The starting design is a 90-residue minibinder that lays four helices and an extended loop against a bacterial thioesterase family protein. All structures and binding outcomes here are computed, not measured.

Target sequence: MIDFTALMDTITVSGETCSVTATEDWLQGRTIYGGLSAAFCLESVARQFGELPPLRSAQFGFVGPATGTVTIKPAVLRKGKSTIFVGVDLFGEAGLATRATLCYATARPSAAAYSSLAAPAVPEPDTCPPFFRKIPGLNFIQHFEGRFAGGSPPFSQSQQPNFSIWLRHQDEAKPASIAALVALTDAPPPAALVLFERPGPMSTMTWTIDLLTDRPETRDGWWLLQTKAENVVGGYSSQSTTLWNADRQPVLVSRQNVAVFM

Starting design: DDDDELKKLYRELLELIEEFIELRKKKKAKGNDGDDDDEDDNIWAYLASLSFSKSGPDDFEDEDDFAKNFKAKDLMELIELIQELLRRLR

A model of the two together, with the target as the first chain:
């Protein structure tokens, strides 16, 4: 057992390469939990390059399984006046597992501000029922607390395939770094499971994230997540996710494309 | 042979989950509109453990290949957990 913060501290840097081994408590089945692999990419960039402007966008391809000790190779793709693009390749025992493209950029003045990202009306976390439990094969889930805040649960066959969850790290440090949020945001199951009456294989192929604040912050470690399966056809689900802090300020939006084998 | 054992365990788990789902439907259909949601009904979390990973569709030829994402020990523990849940409902 190793908390998220302590695990990030075990990343070693050697030249242009970072290295880390996820402990068994962070596995999803036989592979590293995908949210952790994405977090390793982000933390490695921070370790390698130090002072960067805020992250604005991240794009992850889950090219293959991530197993064993991983080797992470961040590289500057382009460095401009206000914008830095960084590519990251993460290698497991079977080769390239995760490829990321990250865009860091300084804030710019703007004549307009706008948001249509109102949080759903949900109860406070302490009144919501537990959502996550320690389960054989989902070892990583023990690192997070999740409470069901509303919507349609998996396997309900509802035609509104969306749900909301209060999420936080069990890590008492209550980390709020970008890497910690990315690790957290992947923890819920795909929203497409709402449409089905039974389990079946699903696998995320790609994950795109837009950061909506330079410095995420919250109360008591709580973040509100809502995920929606916006299209499910031909063996693929496109789903959107929004994350708010405890004060219902939007923090990130994301999209996953999920292969469905049912 | 080890792949065959994993596929057998995975199929057994899916059959038990299907039985559990059907039994819950029957209890709901009997008009149990009293709030029994404090039952340990985190079954969806068990079911989700069978449902997702990170890789492309070419890593699996069919549903049974998904069994290779698991350790046999984990599948056996999941089977025992679902069997216990079934006993509570029966």
């Amino acid at each position: 057992m190793i908390d998220f913060t302590a695990l990030m501290d075990t990343i070693t840097v050697s030249g242009e390469t970072c290295s880390v081994t996820a402990t068994e408590d962070w596995l999803q089945g036989r592979t590293i939990y995908g949210g952790l692999s994405a977090a390793f990419c982000l933390e490695s960039v921070a370790r390698q390059f130090g002072e960067l402007p805020p992250l604005r966008s991240a794009q992850f391809g889950f090219v293959g399984p991530a197993t064993g000790t991983v080797t992470i190779k961040p590289a500057v793709l382009r460095k401009g006046k206000s914008t830095i693009f960084v590519g990251v390749d993460l290698f497991g025992e079977a080769g390239l597992a995760t490829r990321a493209t990250l865009c860091y950029a300084t804030a710019r003045p703007s004549a307009a501000a706008y948001s249509s990202l109102a949080a759903p009306a949900v109860p406070e976390p302490d009144t919501c029922p537990p959502f996550f439990r320690k389960i054989p094969g989902l070892n990583f889930i023990q690192h997070f607390e999740g409470r069901f805040a509303g919507g349609s649960p998996p396997f309900s066959q509802s035609q509104q395939p969306n749900f909301s969850i209060w999420l936080r790290h069990q890590d008492e440090a209550k980390p709020a770094s970008i890497a910690a949020l990315v690790a957290l945001t992947d923890a819920p199951p795909p929203a497409a499971l709402v449409l089905f009456e039974r389990p079946g294989p699903m696998s995320t192929m790609t994950w795109t994230i837009d950061l909506l604040t330079d410095r995420p912050e919250t109360r008591d470690g709580w973040w509100l997540l809502q995920t929606k399966a916006e299209n499910v056809v031909g063996g693929y689900s496109s789903q959107s996710t929004t994350l708010w802090n405890a004060d219902r300020q939007p923090v990130l939006v994301s999209r996953q494309n999920v292969a469905v084998f049912m | 042979d080890d792949d065959d054992e994993l596929k057998k365990l995975y199929r057994e788990l899916l059959e038990l989950i299907e039985e559990f789902i059907e039994l819950r439907k029957k209890k709901k259909a009997k008009g149990n509109d009293g709030d029994d949601d404090d039952e340990d009904d985190n079954i969806w979390a068990y079911l989700a453990s069978l449902s997702f990973s990170k890789s492309g569709p070419d890593d699996f030829e069919d549903e049974d290949d998904f069994a290779k994402n698991f350790k046999a020990k984990d599948l056996m523990e999941l089977i025992e957990l679902i069997q216990e849940l079934l006993r509570r409902l029966r």

The binder's first helix lies along target residues Glu197 to Pro199, and its second meets hydrophobic side chains including target Ile135, Leu138 and Phe155. The following loop pairs backbones with a target strand at Met202 and Thr204. Helix 3 reaches target Pro201 and Arg30, while helix 4 covers target Pro136. Residues below belong to the binder unless identified as the target's.

## Mutant 1

Asn42→His + Ser53→Leu changes an asparagine grazing target Pro130, Phe131 and Arg133, and a loop serine hydrogen-bonded to target Ser203. According to the prediction, this mutant binds much like the starting design, which remains the lead. His42 meets target Pro129 and Phe148. Leu53 loses the side-chain bond but keeps the backbone pairing, suggesting that the hydroxyl is dispensable.

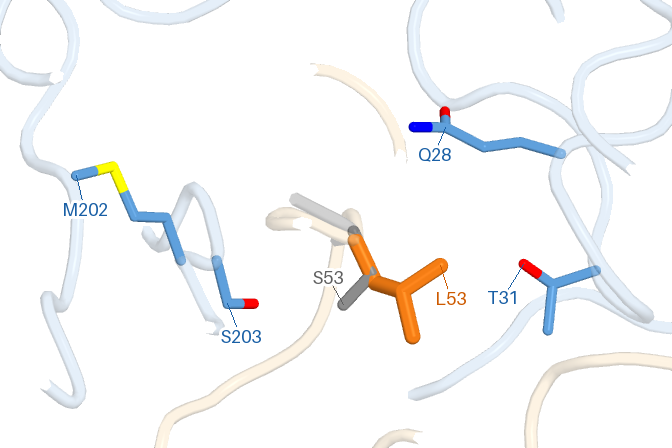
Ser53→Leu near target Met202 and Ser203, with the old side chain gray, the new one orange and target residues blue. Each close-up shows one of several predicted models, with close polar atoms joined by dashes; only those that persist from model to model count as bonds in the text.

## Mutant 2

Ile17→Val + Lys68→Arg alters a helix 1 contact with target Pro199 and a helix 3 lysine skimming target Arg30. Against the current lead, the pair likely ties on binding and is not kept. Val17 still reaches the proline, and Arg68 bonds to target Arg30 through its backbone. Both swaps probably preserve the local chemistry.

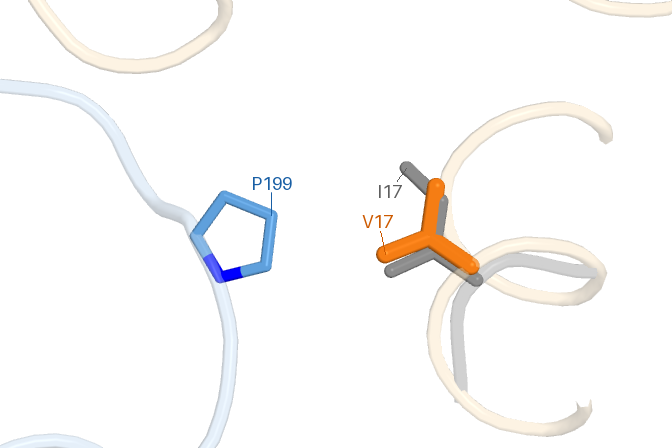
Ile17→Val beside target Pro199.

## Mutant 3

Trp44→Tyr + Phe52→His + Lys54→Asp spans helix 2 and the loop. Trp44 rests on target Phe155, Phe52 touches target Pro190 and Met202, and Lys54 forms a salt bridge with target Asp186. With these mutations installed, the design is predicted to be a superior binder and becomes the current lead.

Tyr44 keeps the aromatic contact, His52 hydrogen-bonds to target Thr204, and Asp54 bonds to the backbone of target Gly34. These bonds may outweigh placing a negative charge near target Asp186, though the individual effects cannot be separated.

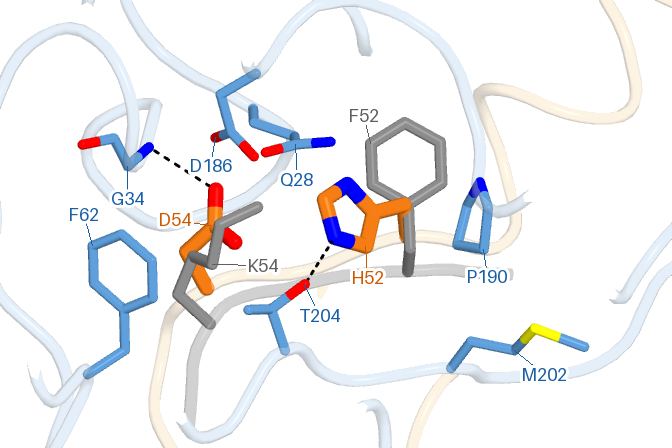
Lys54→Asp and Phe52→His among target Gly34, Asp186, Pro190 and Thr204.

## Mutant 4

Tyr46→Gln + Ser51→Phe changes helix 2, where the tyrosine lies against target Phe131, Phe132, Arg133 and Ile135, and the serine touches target Leu193 and bonds to the backbone of target Gly200. The prediction has this mutant binding better than the current lead, which it replaces.

Gln46 bonds to the backbone of target Phe131 and reaches target Leu138, while Phe51 covers target Pro199 and Gly200. Either the amide's bond or the ring's broader nonpolar surface could account for the gain.

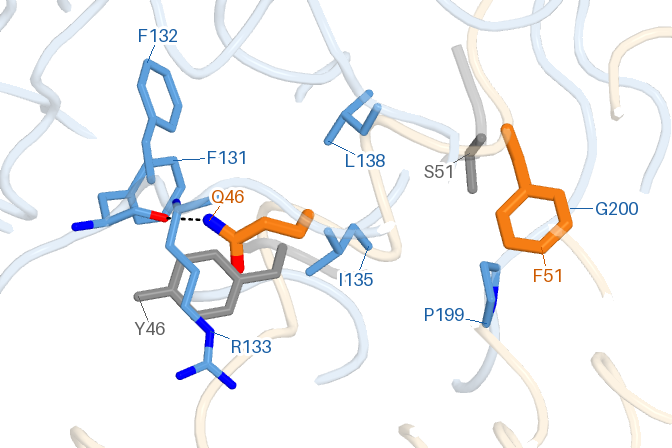
Tyr46→Gln and Ser51→Phe with target Phe131, Leu138, Pro199 and Gly200.

## Mutant 5

Ile21→Ala + Tyr44→Phe changes two residues that touch target Phe155. Against the current lead, the pair likely loses on binding and is dropped. Phe44 keeps that contact and adds target Arg198 and Pro199, but Ala21 no longer reaches target Phe155, and Lys25 loses its bond to that residue's backbone. Thinner coverage there may be the cost.

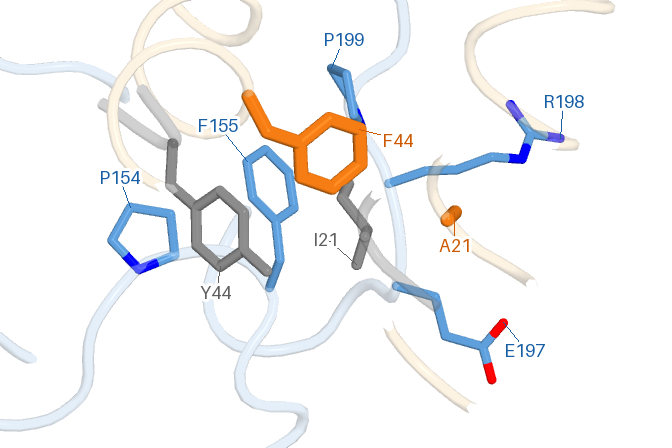
Tyr44→Phe and Ile21→Ala near target Phe155, Arg198 and Pro199.

## Mutant 6

Asp59→Glu + Lys68→Arg + Leu78→His changes a loop aspartate salt-bridged to target Arg30, a lysine near that arginine, and a helix 4 leucine against target Ile135 and Pro136. The resulting design is expected to be a far inferior binder and is discarded.

Glu59 loses the bridge, Arg68 makes a backbone bond to target Arg30, and His78 stays in place and bonds to the backbone of target Pro136. Since Arg68 appeared in an earlier tie, suspicion falls on Glu59 or on the polar histidine against a nonpolar patch.

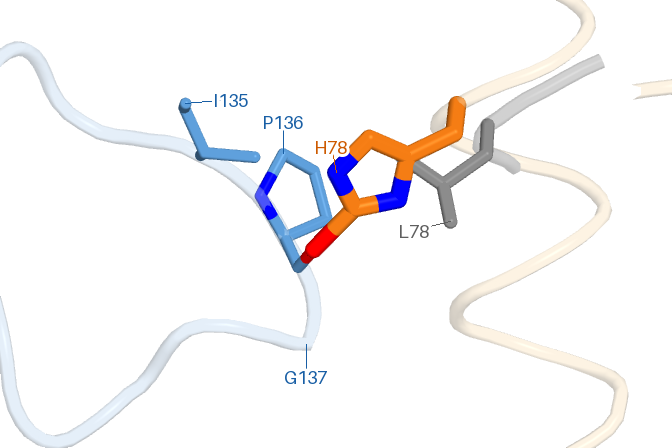
Leu78→His beside target Ile135, Pro136 and Gly137.

## Mutant 7

Gln46→Leu + Leu78→Tyr replaces the amide bonded to target Phe131 and the leucine over target Ile135 and Pro136. According to the prediction, binding is worse, so the current lead stays. Both new side chains contact only target Ile135. Leucine cannot supply glutamine's hydrogen bond, and tyrosine slips off target Pro136, so the hold on this target loop probably loosens.

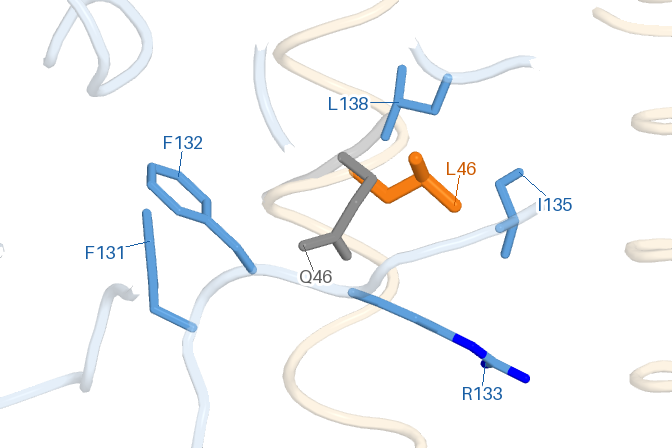
Gln46→Leu with target Phe131, Arg133, Ile135 and Leu138.

## Mutant 8

Ile21→Thr + Lys25→His alters helix 1, where the isoleucine touches target Phe155 and the lysine bonds to its backbone. This pair likely loses to the current lead on binding and is set aside. Thr21 meets target Glu197 instead, and His25 finds no lasting partner. As in mutant 5, retreat from target Phe155 is a plausible cause.

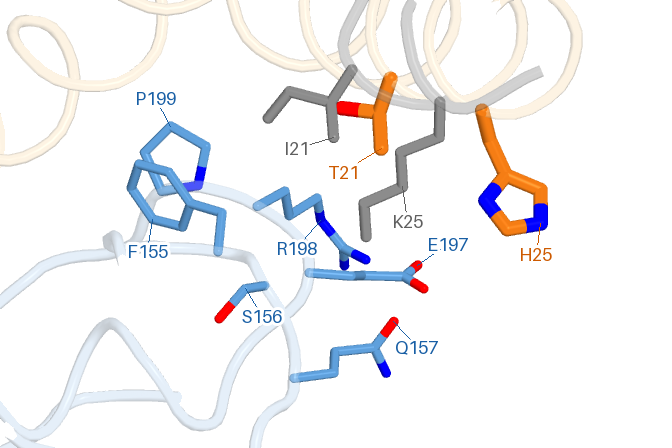
Ile21→Thr and Lys25→His near target Phe155, Gln157 and Glu197.

## Mutant 9

Glu18→Phe + Asp59→Tyr replaces acids salt-bridged to target Arg198 and Arg30, respectively. With both installed, the design is modelled as a roughly equivalent binder, and the lead is unchanged. Phe18 lies against target Glu197 and Arg198, and Tyr59 against target Pro65. Neither bridge seems essential, although the rings may compensate for their loss.

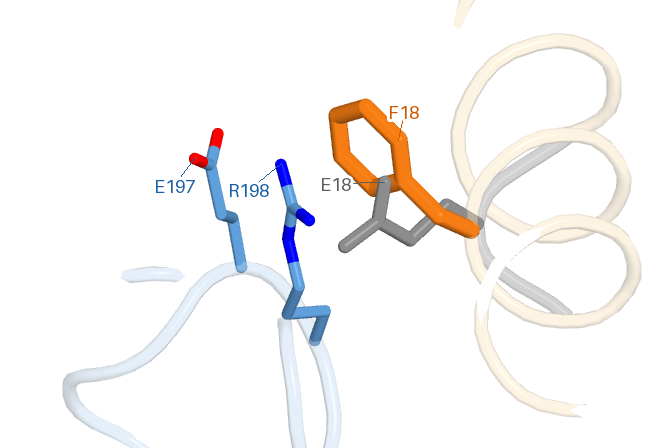
Glu18→Phe beside target Glu197 and Arg198.

## Mutant 10

Glu18→Ala + Ala45→Ile shortens the partner of target Arg198 and enlarges a helix 2 residue touching only target Phe131. The prediction is better binding, and this mutant becomes the current lead.

Ala18 still touches the arginine, without a salt bridge. Ile45 extends into a hydrophobic pocket formed by target Phe131, Phe148, Pro154, Phe163, Ile165 and Pro189. Filling it is a plausible explanation, but neither mutation is tested alone.

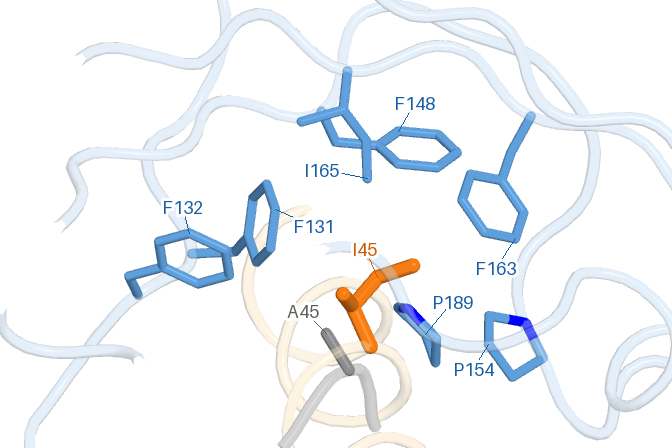
Ala45→Ile among target Phe131, Phe148, Pro154, Phe163, Ile165 and Pro189.

## Mutant 11

Lys25→Arg + Leu47→Tyr + Phe60→Leu changes a lysine bonded to target Phe155 and Gln157, a leucine brushing target Phe155, and a ring against target Phe261. Against the current lead, the trio likely loses on binding and is dropped.

Arg25 keeps only the bond to target Phe155, Tyr47 meets target Ile135, and Leu60 stays on target Phe261. The lost bond, the missing ring at position 60 or reduced packing by Tyr44 and Ile45 could each contribute.

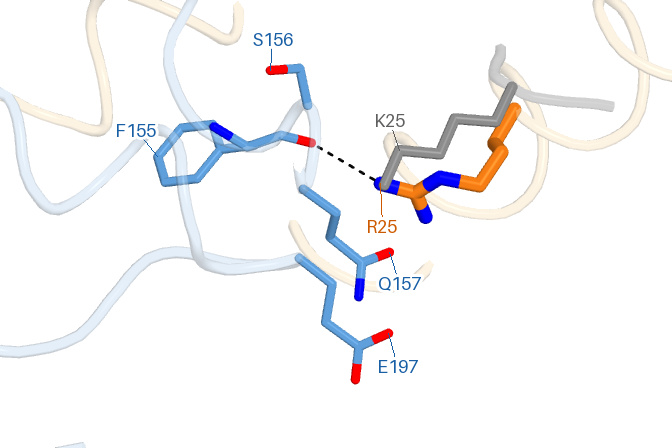
Lys25→Arg near target Phe155 and Gln157.

## Mutant 12

Ala48→Gly + Asn69→Tyr alters an alanine nestled against target Pro154, Phe155 and Pro189, and a helix 3 asparagine bonded to target Arg30. The design is expected to be an inferior binder and is not kept.

Gly48 hardly reaches its neighbours. Tyr69 retains backbone pairing and touches target Thr31, but loses the side-chain bond. That loss may matter, and glycine may both leave a gap and destabilize helix 2.

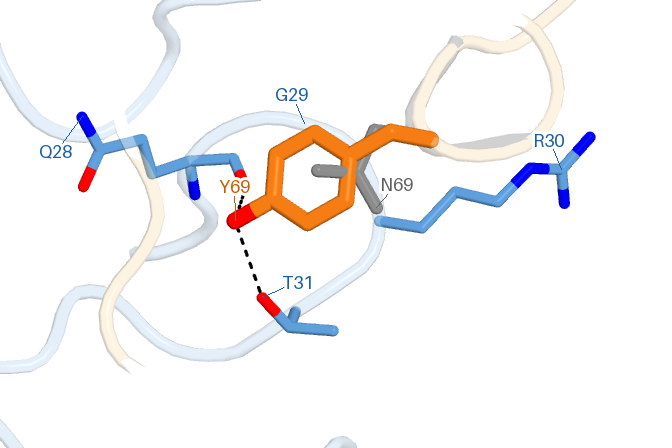
Asn69→Tyr beside target Arg30 and Thr31.

## Mutant 13

Asp41→Asn + His52→Tyr + Phe60→Trp changes an aspartate at the fringe of target Pro153, the histidine bonded to target Gln28 and Thr204, and the ring on target Phe261. According to the prediction, this mutant binds far worse than the current lead, which stands.

Asn41 remains peripheral, Trp60 keeps its partner, and Tyr52 bonds to target Asp186, Thr204 and Gln256 while losing the side-chain bond to target Gln28. Asp59 loses its contacts. Larger rings may strain the loop, but the contacts do not readily explain so large a drop.

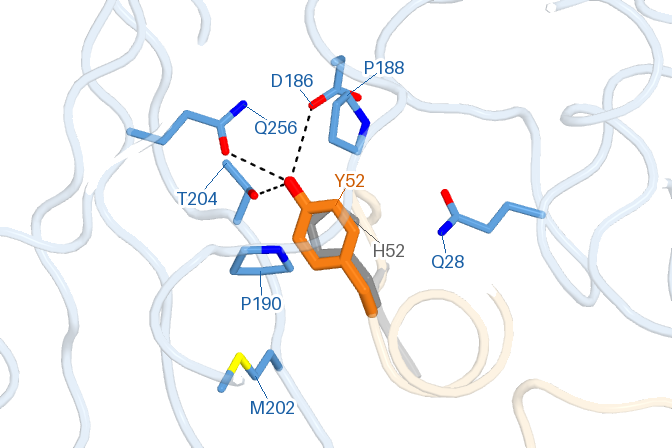
His52→Tyr among target Gln28, Asp186, Thr204 and Gln256.

## Mutant 14

Asn42→Met + Asn69→Tyr replaces one amide bonded to the backbones of target Pro129 and Pro130 and another bonded to target Arg30. The pair likely loses on binding, leaving the current lead in place. Met42 trades its bonds for contact with target Phe148, and Tyr69 keeps only backbone pairing. Lost hydrogen bonds may be responsible. Both Tyr69 mutants fare worse, though neither isolates it.

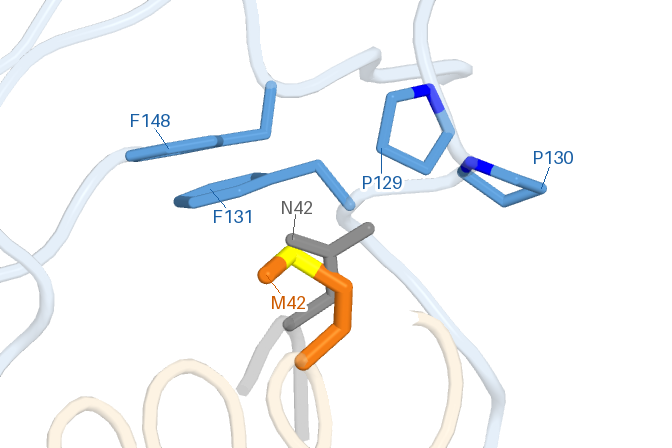
Asn42→Met with target Pro129, Pro130, Phe131 and Phe148.

## Mutant 15

Lys68→Met + Lys71→Arg + Asp74→Gln changes a lysine near target Arg30, another salt-bridged to target Glu24, and an aspartate against target Pro136 and Gly137. With these installed, the design is predicted to be an inferior binder and is discarded.

Met68 removes a positive charge near target Arg30, but Arg71, while keeping its bridge, brings another close. Gln74 loses target Pro136. Renewed repulsion and reduced packing are both possible causes.

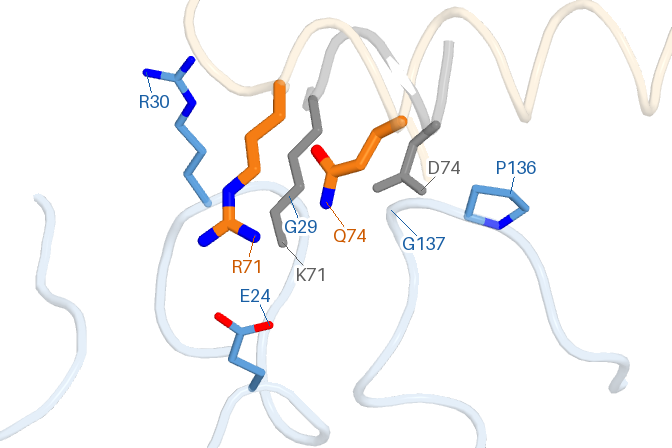
Asp74→Gln and Lys71→Arg with target Glu24, Arg30, Pro136 and Gly137.

## The final design and what the target wants

The best design is mutant 10, carrying Glu18→Ala + Trp44→Tyr + Ala45→Ile + Tyr46→Gln + Ser51→Phe + Phe52→His + Lys54→Asp. It is predicted to bind far better than the start, with a confidently modelled interface.

Final sequence: DDDDELKKLYRELLELIAEFIELRKKKKAKGNDGDDDDEDDNIYIQLASLFHSDSGPDDFEDEDDFAKNFKAKDLMELIELIQELLRRLR

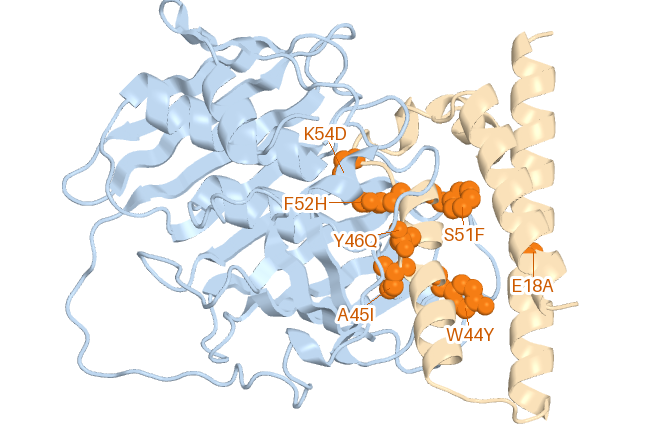
The whole final complex, with the target pale blue, the binder pale orange and side chains that differ from the start as orange spheres.

The predictions favor a helix 2 that combines hydrophobic filling with hydrogen bonds to the target backbone. That means isoleucine at 45 in the pocket, tyrosine at 44 and alanine at 48 against target Pro154 and Phe155, phenylalanine at 51 over target Pro199, and amides at 42 and 46 along target Pro129 to Arg133.

In the loop, they favor histidine at 52 and aspartate at 54, flanking the backbone pairing at 53. Ile21 and Lys25 hold target Phe155, Phe60 meets target Phe261, Asn69 bonds to target Arg30, and Leu78 covers target Pro136.

They disfavor combinations that shrink positions 21 or 48, remove the amides at 42, 46 or 69, enlarge the rings at 52 and 60, or put a polar ring at 78. Because the mutations come in groups, each positional preference remains an inference.